# Reading a minibinder interface on a DUF6841 protein

Target, a DUF6841 domain-containing protein from Alphaproteobacteria: MDLTQTLTAFYRDYITAWNAREFDRLAGFFDEPCMVATPDGAQSFASLADYQARQRQSFAAYEARGYSHTAVGELAVTPFGPGLALMDAPDVRRMHRDGSIMERRTAHYMLRLTPDGWRFVLVASYIIA

Starting minibinder, 63 residues: MDFDRLIEERAKGVPEDYREDLIQALKSLYRIPEEQEDETGFSEEEFREILEFAIRAFAKKDR

This is the structural model for those sequences.
């Protein structure tokens, strides 16, 4: 189908795996190498095993704060040719078990089409008011 | 900083097949921080790191 529909479904599948804590599946959404950038620093990961270890640490930190799940709003997909896209998720909400919002974030992703399908190459995200 | 010019210079090593596509994507990506620079907390140096990483990722031949 069109690329926007394809990548929107990819993102929804990613969020589903994230909320289910499916760490092996989560790593498969990313390419090697990949980068995670926040205002605290940009870090690249040469292997998905190292990236998975970082994801487990992030979840442990969130869960210590009462984290339940991530809810997302609308997604904007901007293709740049057949094998490159940007994806903007302006409303990413980390939800507490009590139903309150623990934090709101904006995330920007760069994706490339690999022989095995689309993969995230980079995520740049930050907390918003 | 003129990130448009920096992006064009650094992208010269990227395969011609998608060099222009990558240039346009990176220009779009960097403008998000520029438009929101006071609110995001990303430094100019951090955006350079992002740029350099993206260039390396797309210079890779296994595609």
């Amino acid at each position: 189908m069109d690329l926007t529909q394809t990548l929107t479904a990819f993102y929804r599948d990613y969020i589903t795996a994230w909320n289910a804590r499916e760490f092996d599946r989560l790593a498969g959404f990313f390419d090697e190498p990949c980068m995670v950038a926040t205002p605290d620093g940009a870090q690249s990961f040469a292997s998905l095993a190292d990236y998975q270890a970082r994801q487990r640490q992030s979840f442990a930190a969130y869960e210590a704060r009462g984290y339940s799940h991530t809810a997302v709003g609308e997604l904007a997909v901007t293709p740049f040719g057949p094998g490159l896209a940007l994806m903007d998720a302006p409303d990413v909400r980390r939800m507490h078990r009590d139903g309150s919002i623990m934090e709101r974030r904006t995330a920007h992703y760069m994706l490339r089409l690999t022989p095995d399908g689309w993969r995230f190459v980079l995520v740049a995200s930050y907390i918003i008011a | 900083m003129d990130f448009d010019r920096l992006i064009e210079e650094r992208a010269k090593g990227v395969p011609e097949d998608y060099r222009e596509d990558l240039i346009q994507a990176l220009k779009s990506l960097y403008r998000i921080p520029e438009e929101q620079e006071d609110e995001t907390g990303f430094s100019e140096e951090e955006f350079r790191e992002i740029l350099e990483f993206a260039i390396r990722a797309f210079a890779k031949k296994d595609r």

The site lies mostly on the target's β-strands, where M35, A37, F80, L84, M110, L122, A124 and Y126 offer a largely nonpolar surface alongside H108 and R112. The binder meets it mainly with helix 2, helix 3 and the loop between them.

Every structure and binding outcome here comes from computation, not from experiment. Each round alters the baseline, the best design so far, and all substitutions are in the binder.

## Round 1: F42K/F53A

Loop residue F42 lies against target A37–P39 and A124–Y126, while F53 in helix 3 covers target P33–M35, S44 and V121. What happens when they become lysine and alanine?

The variant comes out far behind in the prediction, with no reliable placement on the target. Lost aromatic packing is the likely cause, though the two effects cannot be separated.

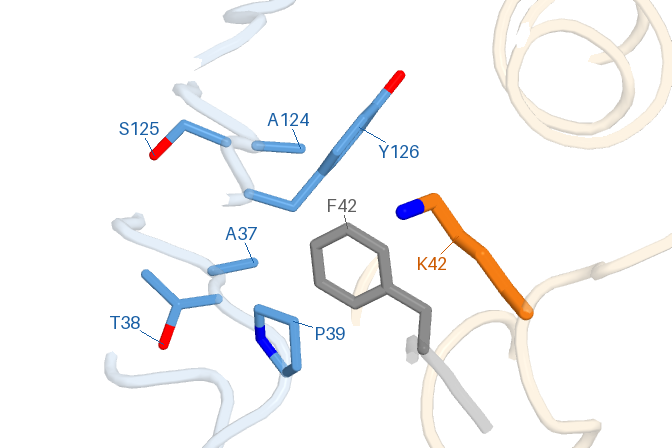
F42K on the earlier pose, with the old side chain gray, the new one orange, and target A37–P39 and A124–Y126 blue. These views use one predicted model apiece and draw its polar contacts as dashes; the text counts only contacts that most of the models share.

## Round 2: D21T

D21 in helix 2 rests against target F80. How does threonine fare there?

The predicted effect is strongly negative, and the bound arrangement becomes uncertain. A β-branched residue may suit the helix poorly, but the F80 contact hardly explains so large a drop.

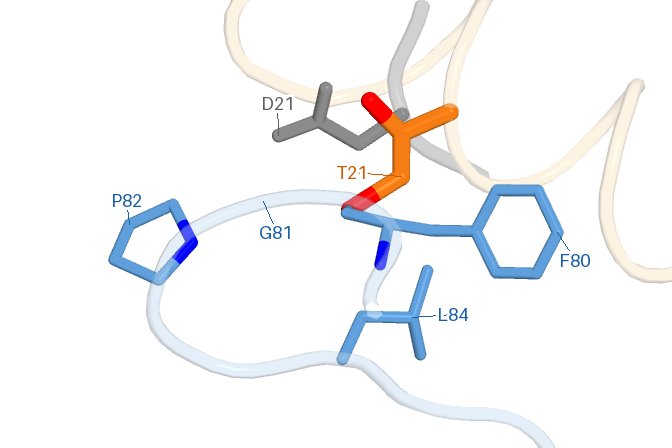
D21T beside target F80, G81, P82 and L84.

## Round 3: Q24F/A25Y

In helix 2, Q24 and A25 both touch target F80, and A25 also meets target L84. What follows when both become aromatic?

This design is expected to be a much weaker binder, and no convincing complex emerges. Crowding around F80 is plausible, with either ring possibly responsible.

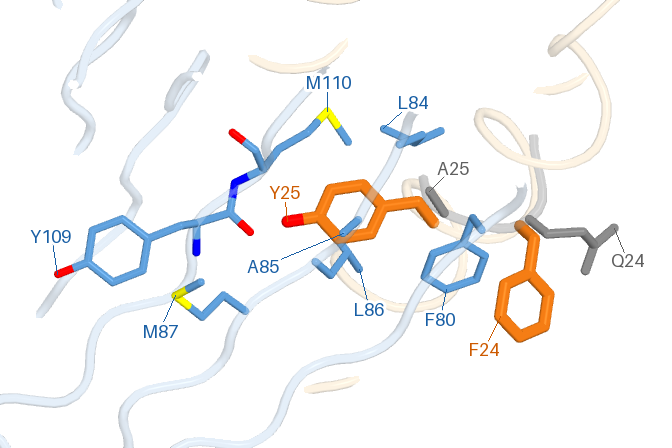
Q24F/A25Y on the earlier pose, near target F80, L84, L86 and M110.

## Round 4: Q24D

Binder Q24 leans on target F80. What does aspartate do in its place?

It comes out behind in the prediction. D24 still touches F80, but binder E46 loses its contacts with target G41 and A42. A shorter, charged side chain may be a poorer neighbor for the ring.

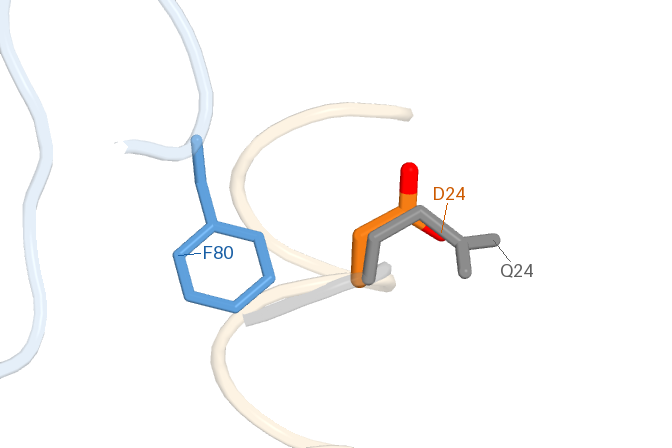
Q24D next to target F80.

## Round 5: D17S/A25L

On helix 2, D17 has no lasting target contact, while A25 faces target F80 and L84. How do serine and leucine compare?

The predicted effect is positive, and both substitutions enter the baseline. L25 reaches target F80, A85 and M110, and binder Y18 gains target L84 and a hydrogen bond to R112, although some contacts elsewhere lapse. Leucine probably fills nonpolar space that alanine leaves open, but this round alone cannot assign credit.

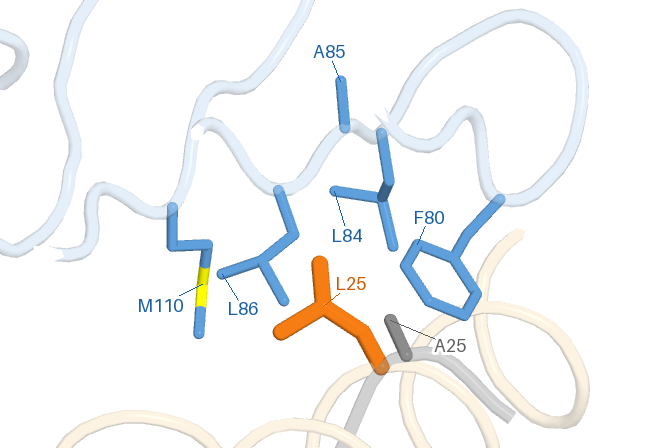
A25L among target F80, L84, A85, L86 and M110.

## Round 6: T40S

T40 in helix 2 now only grazes target Y126. Does trimming it to serine matter?

The prediction is essentially unchanged, so the baseline keeps T40. S40 has no regular partner, suggesting that the glancing contact contributes little.

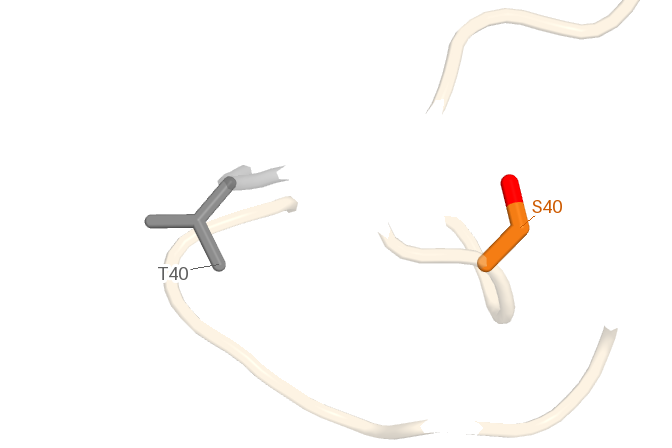
T40S with the old binder laid onto the new pose and no target residue near enough to draw.

## Round 7: F3I

F3 in helix 1 makes no sustained contact with the target. What is the effect of isoleucine?

The designs come out about level in the prediction, and F3 stays. I3 also lacks a target partner, which probably explains the indifference.

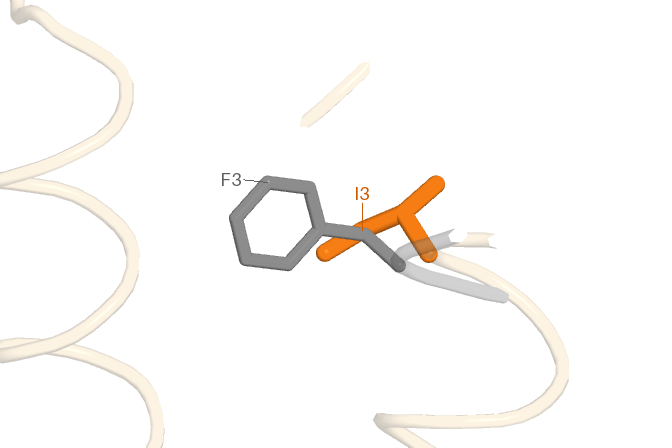
F3I, with no target residue close enough to show.

## Round 8: F53D

Binder F53 spans target P33–M35, S44, V121 and L122. How does the interface respond to aspartate?

A much weaker binder is expected, with no dependable docking position. This isolated substitution suggests that the mostly nonpolar patch needs covering, and that a small carboxylate is costly to bury there.

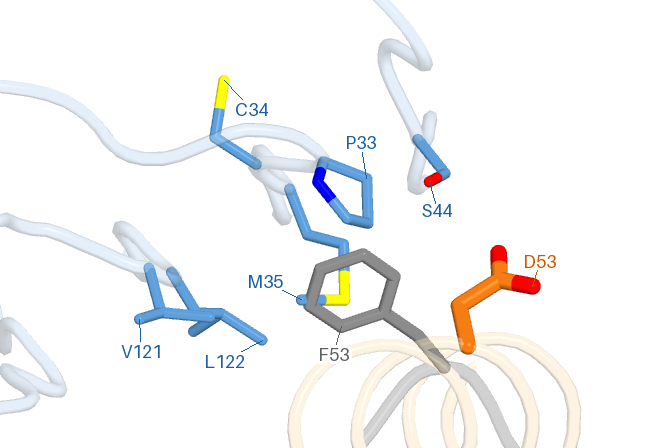
F53D facing target P33–M35, S44, V121 and L122.

## Round 9: F42Y/A54V

Binder F42 contacts target A37, T38, A124 and Y126, and A54 in helix 3 just brushes target M110. What comes of enlarging both?

The predicted effect is roughly neutral, and neither is kept. Y42 holds on to A124 and Y126 only, while V54 settles against M110. Binder L22 loses M110 and F53 loses target L122, so gains and losses may cancel.

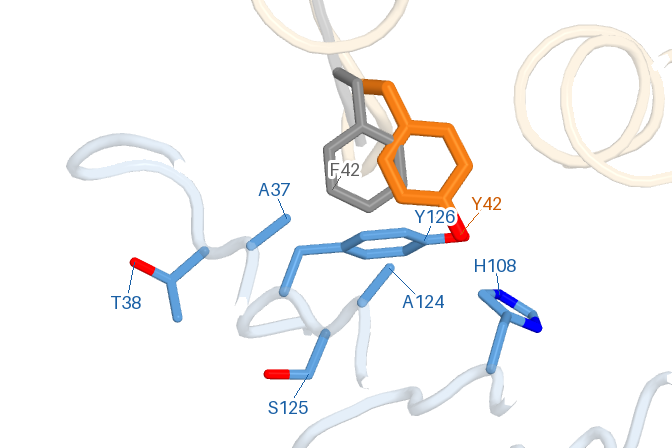
F42Y with target A37, T38, H108 and A124–Y126.

## Round 10: M1V/F58E

Binder M1 has no consistent target contact, whereas F58 in helix 3 sits against target L84, M110 and R112. Where do valine and glutamate leave the design?

It falls far behind in the prediction. V1 remains unengaged. E58 touches M110 and forms a salt bridge with R112, but binder Y18 loses L84 and R112, and L22 loses M110. The charge pair probably cannot repay the lost packing, though F58E is not tested alone.

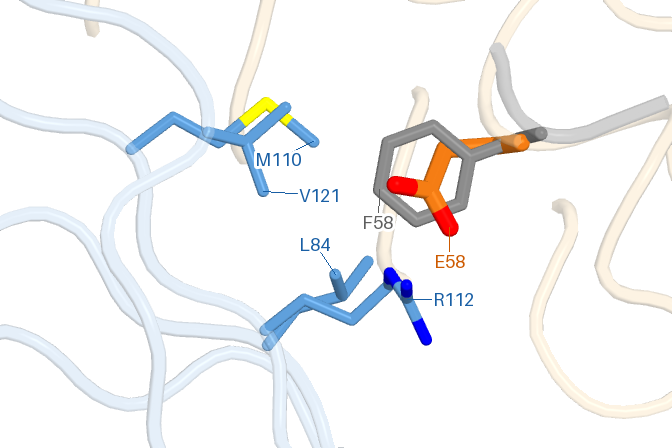
F58E near target L84, M110, R112 and V121.

## Round 11: I50M

I50 in helix 3 rests on target A37 and L122. How does the longer methionine compare?

It is expected to give a weaker binder. M50 adds target M35, yet binder Y18 slips from target L84 and R112, and L22 from target M110. Compact, branched isoleucine may seat the binder better than a flexible chain does.

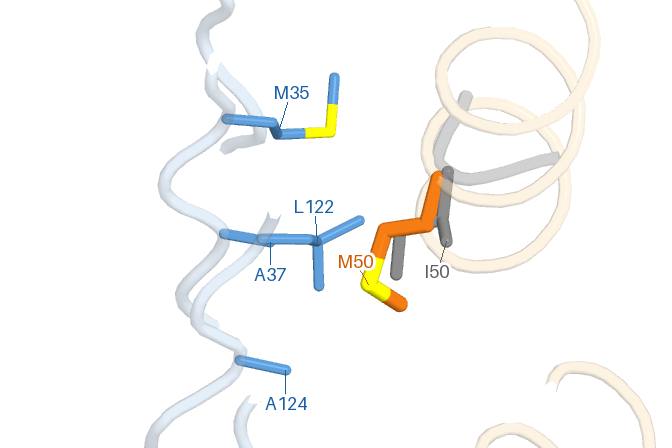
I50M against target M35, A37, L122 and A124.

## Round 12: L25N

Binder L25 nestles among target F80, A85 and M110. What if it becomes the similarly sized asparagine?

The predicted effect is sharply negative, leaving no trustworthy bound structure. An amide would probably give up water here without finding replacement hydrogen bonds.

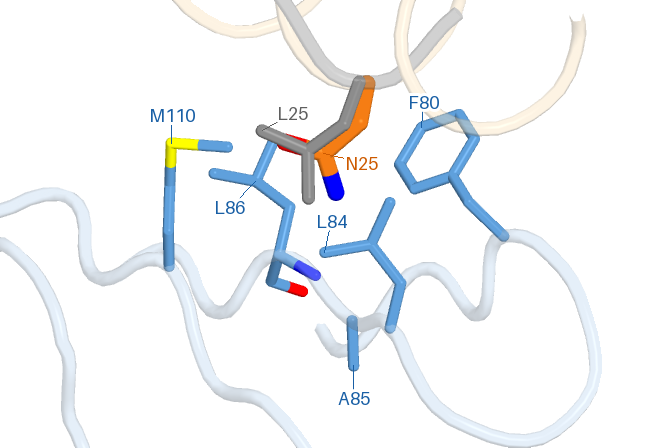
L25N amid target F80, L84–L86 and M110.

## Round 13: D21E/L25E

Binder D21 touches target F80, and L25 touches target F80, A85 and M110. What does glutamate at both positions bring?

The pair comes out far behind in the prediction, and the binder shifts on the target. E21 retains F80, while E25 moves to target L86, close to the negative charge of target D88. Charge burial and repulsion are likely problems, although D21E may contribute.

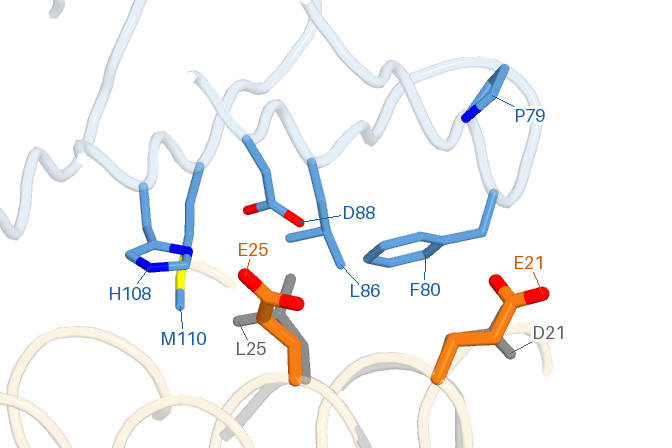
D21E/L25E near target F80, L86, D88 and M110, with the old binder laid onto the new pose.

## Round 14: E46Q/F58I

In helix 3, E46 touches target P39 and hydrogen-bonds to the backbone of target G41, while F58 meets target L84, M110 and R112. How do glutamine and isoleucine perform?

Predicted binding is about the same, and the baseline stands. Q46 hydrogen-bonds to the target backbone at T38 and P39, and I58 keeps M110 and R112. A sizable aliphatic residue can apparently stand in for the ring, at least in this pairing.

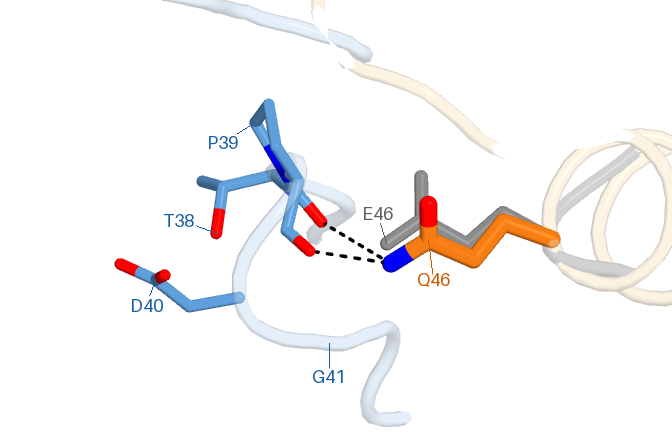
E46Q alongside target T38, P39, D40 and G41.

## Round 15: L25A

Binder L25 contacts target F80, A85 and M110. What happens if alanine returns while S17 remains?

The reversion comes out behind in the prediction. A25 touches target F80 and L84, and binder Y18 loses its hold on target L84 and R112. This isolates a benefit from leucine, probably through fuller packing, and L25 stays.

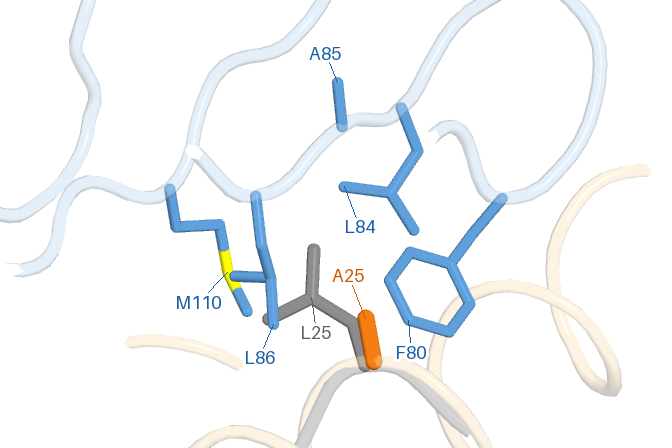
L25A beside target F80, L84–L86 and M110.

## Round 16: L29M/F58A

L29 in helix 2 touches target H108, and binder F58 covers target L84, M110 and R112. What results from methionine and alanine?

The predicted effect is negative. M29 turns to target L86 and L122, while A58 retains only L84. Lost bulk at position 58 is a reasonable explanation, but L29M may share the responsibility.

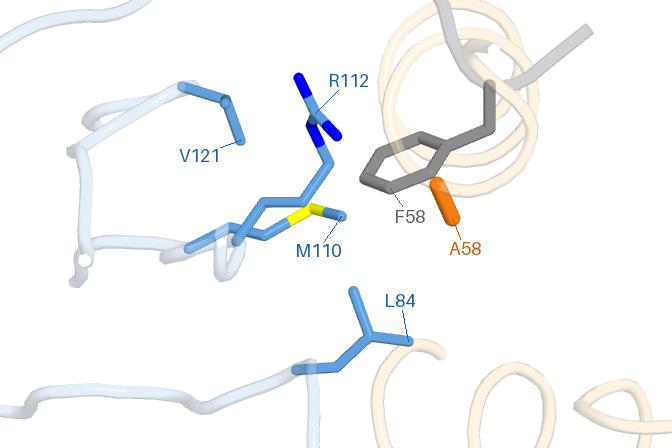
F58A with target L84, M110, R112 and V121.

## Round 17: P33L

The binder's own P33, in helix 2, has no persistent target contact. Does leucine make a difference?

The variant is expected to be a stronger binder and becomes the baseline. L33 reaches target A124, while binder T40 and F42 regain target Y126 and P39, respectively. Added nonpolar contact may help, as may removing proline from a helix.

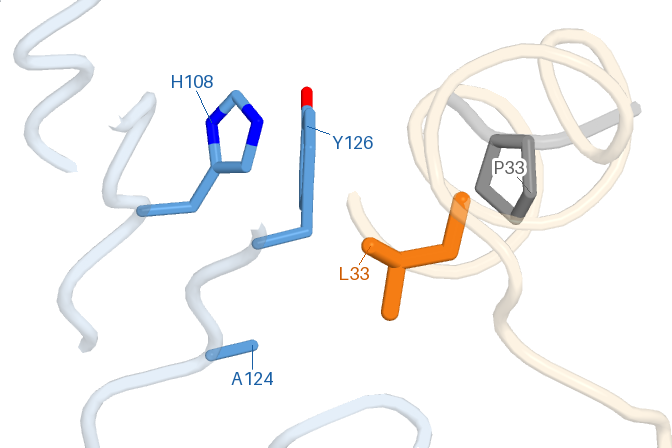
Binder P33L near target H108, A124 and Y126.

## The resulting design

The best design carries D17S/A25L/P33L and comes out far ahead of the start in the prediction, with a confidently modelled interface.

Final sequence: MDFDRLIEERAKGVPESYREDLIQLLKSLYRILEEQEDETGFSEEEFREILEFAIRAFAKKDR

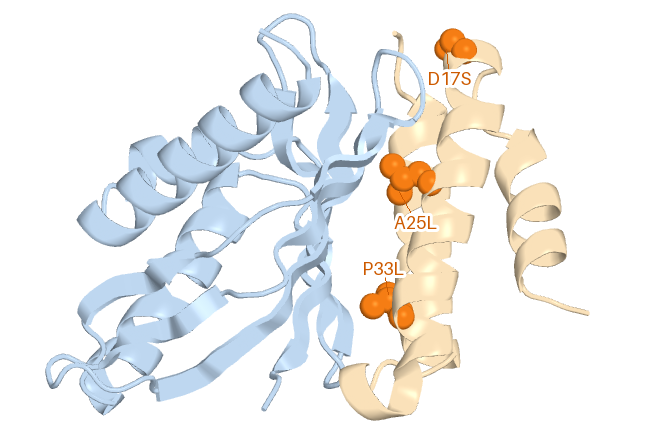
The final complex, with the target pale blue, the binder pale orange and side chains that differ from the start as orange spheres.

## What this target wants from a binder

The predictions favor broad nonpolar coverage of the target's strands. On binder helix 2, that means leucine at 25 against target F80, A85, L86 and M110, and leucine at 33 against target A124. Beside target F80, they prefer binder D21 to threonine and Q24 to aspartate.

In the binder's loop and helix 3, they favor an aromatic residue at 42 by target A124 and Y126, isoleucine at 50 over target A37 and L122, and phenylalanine at 53 across target P33–M35. Binder position 58 appears to need a substantial hydrophobe near target M110 and R112, though the evidence for 42 and 58 comes only from paired substitutions.

The predictions discourage polar or charged residues at binder positions 25, 53 and probably 42 and 58, even where a salt bridge forms. They also weigh against shrinking these anchors to alanine or placing aromatic rings at 24 and 25 together.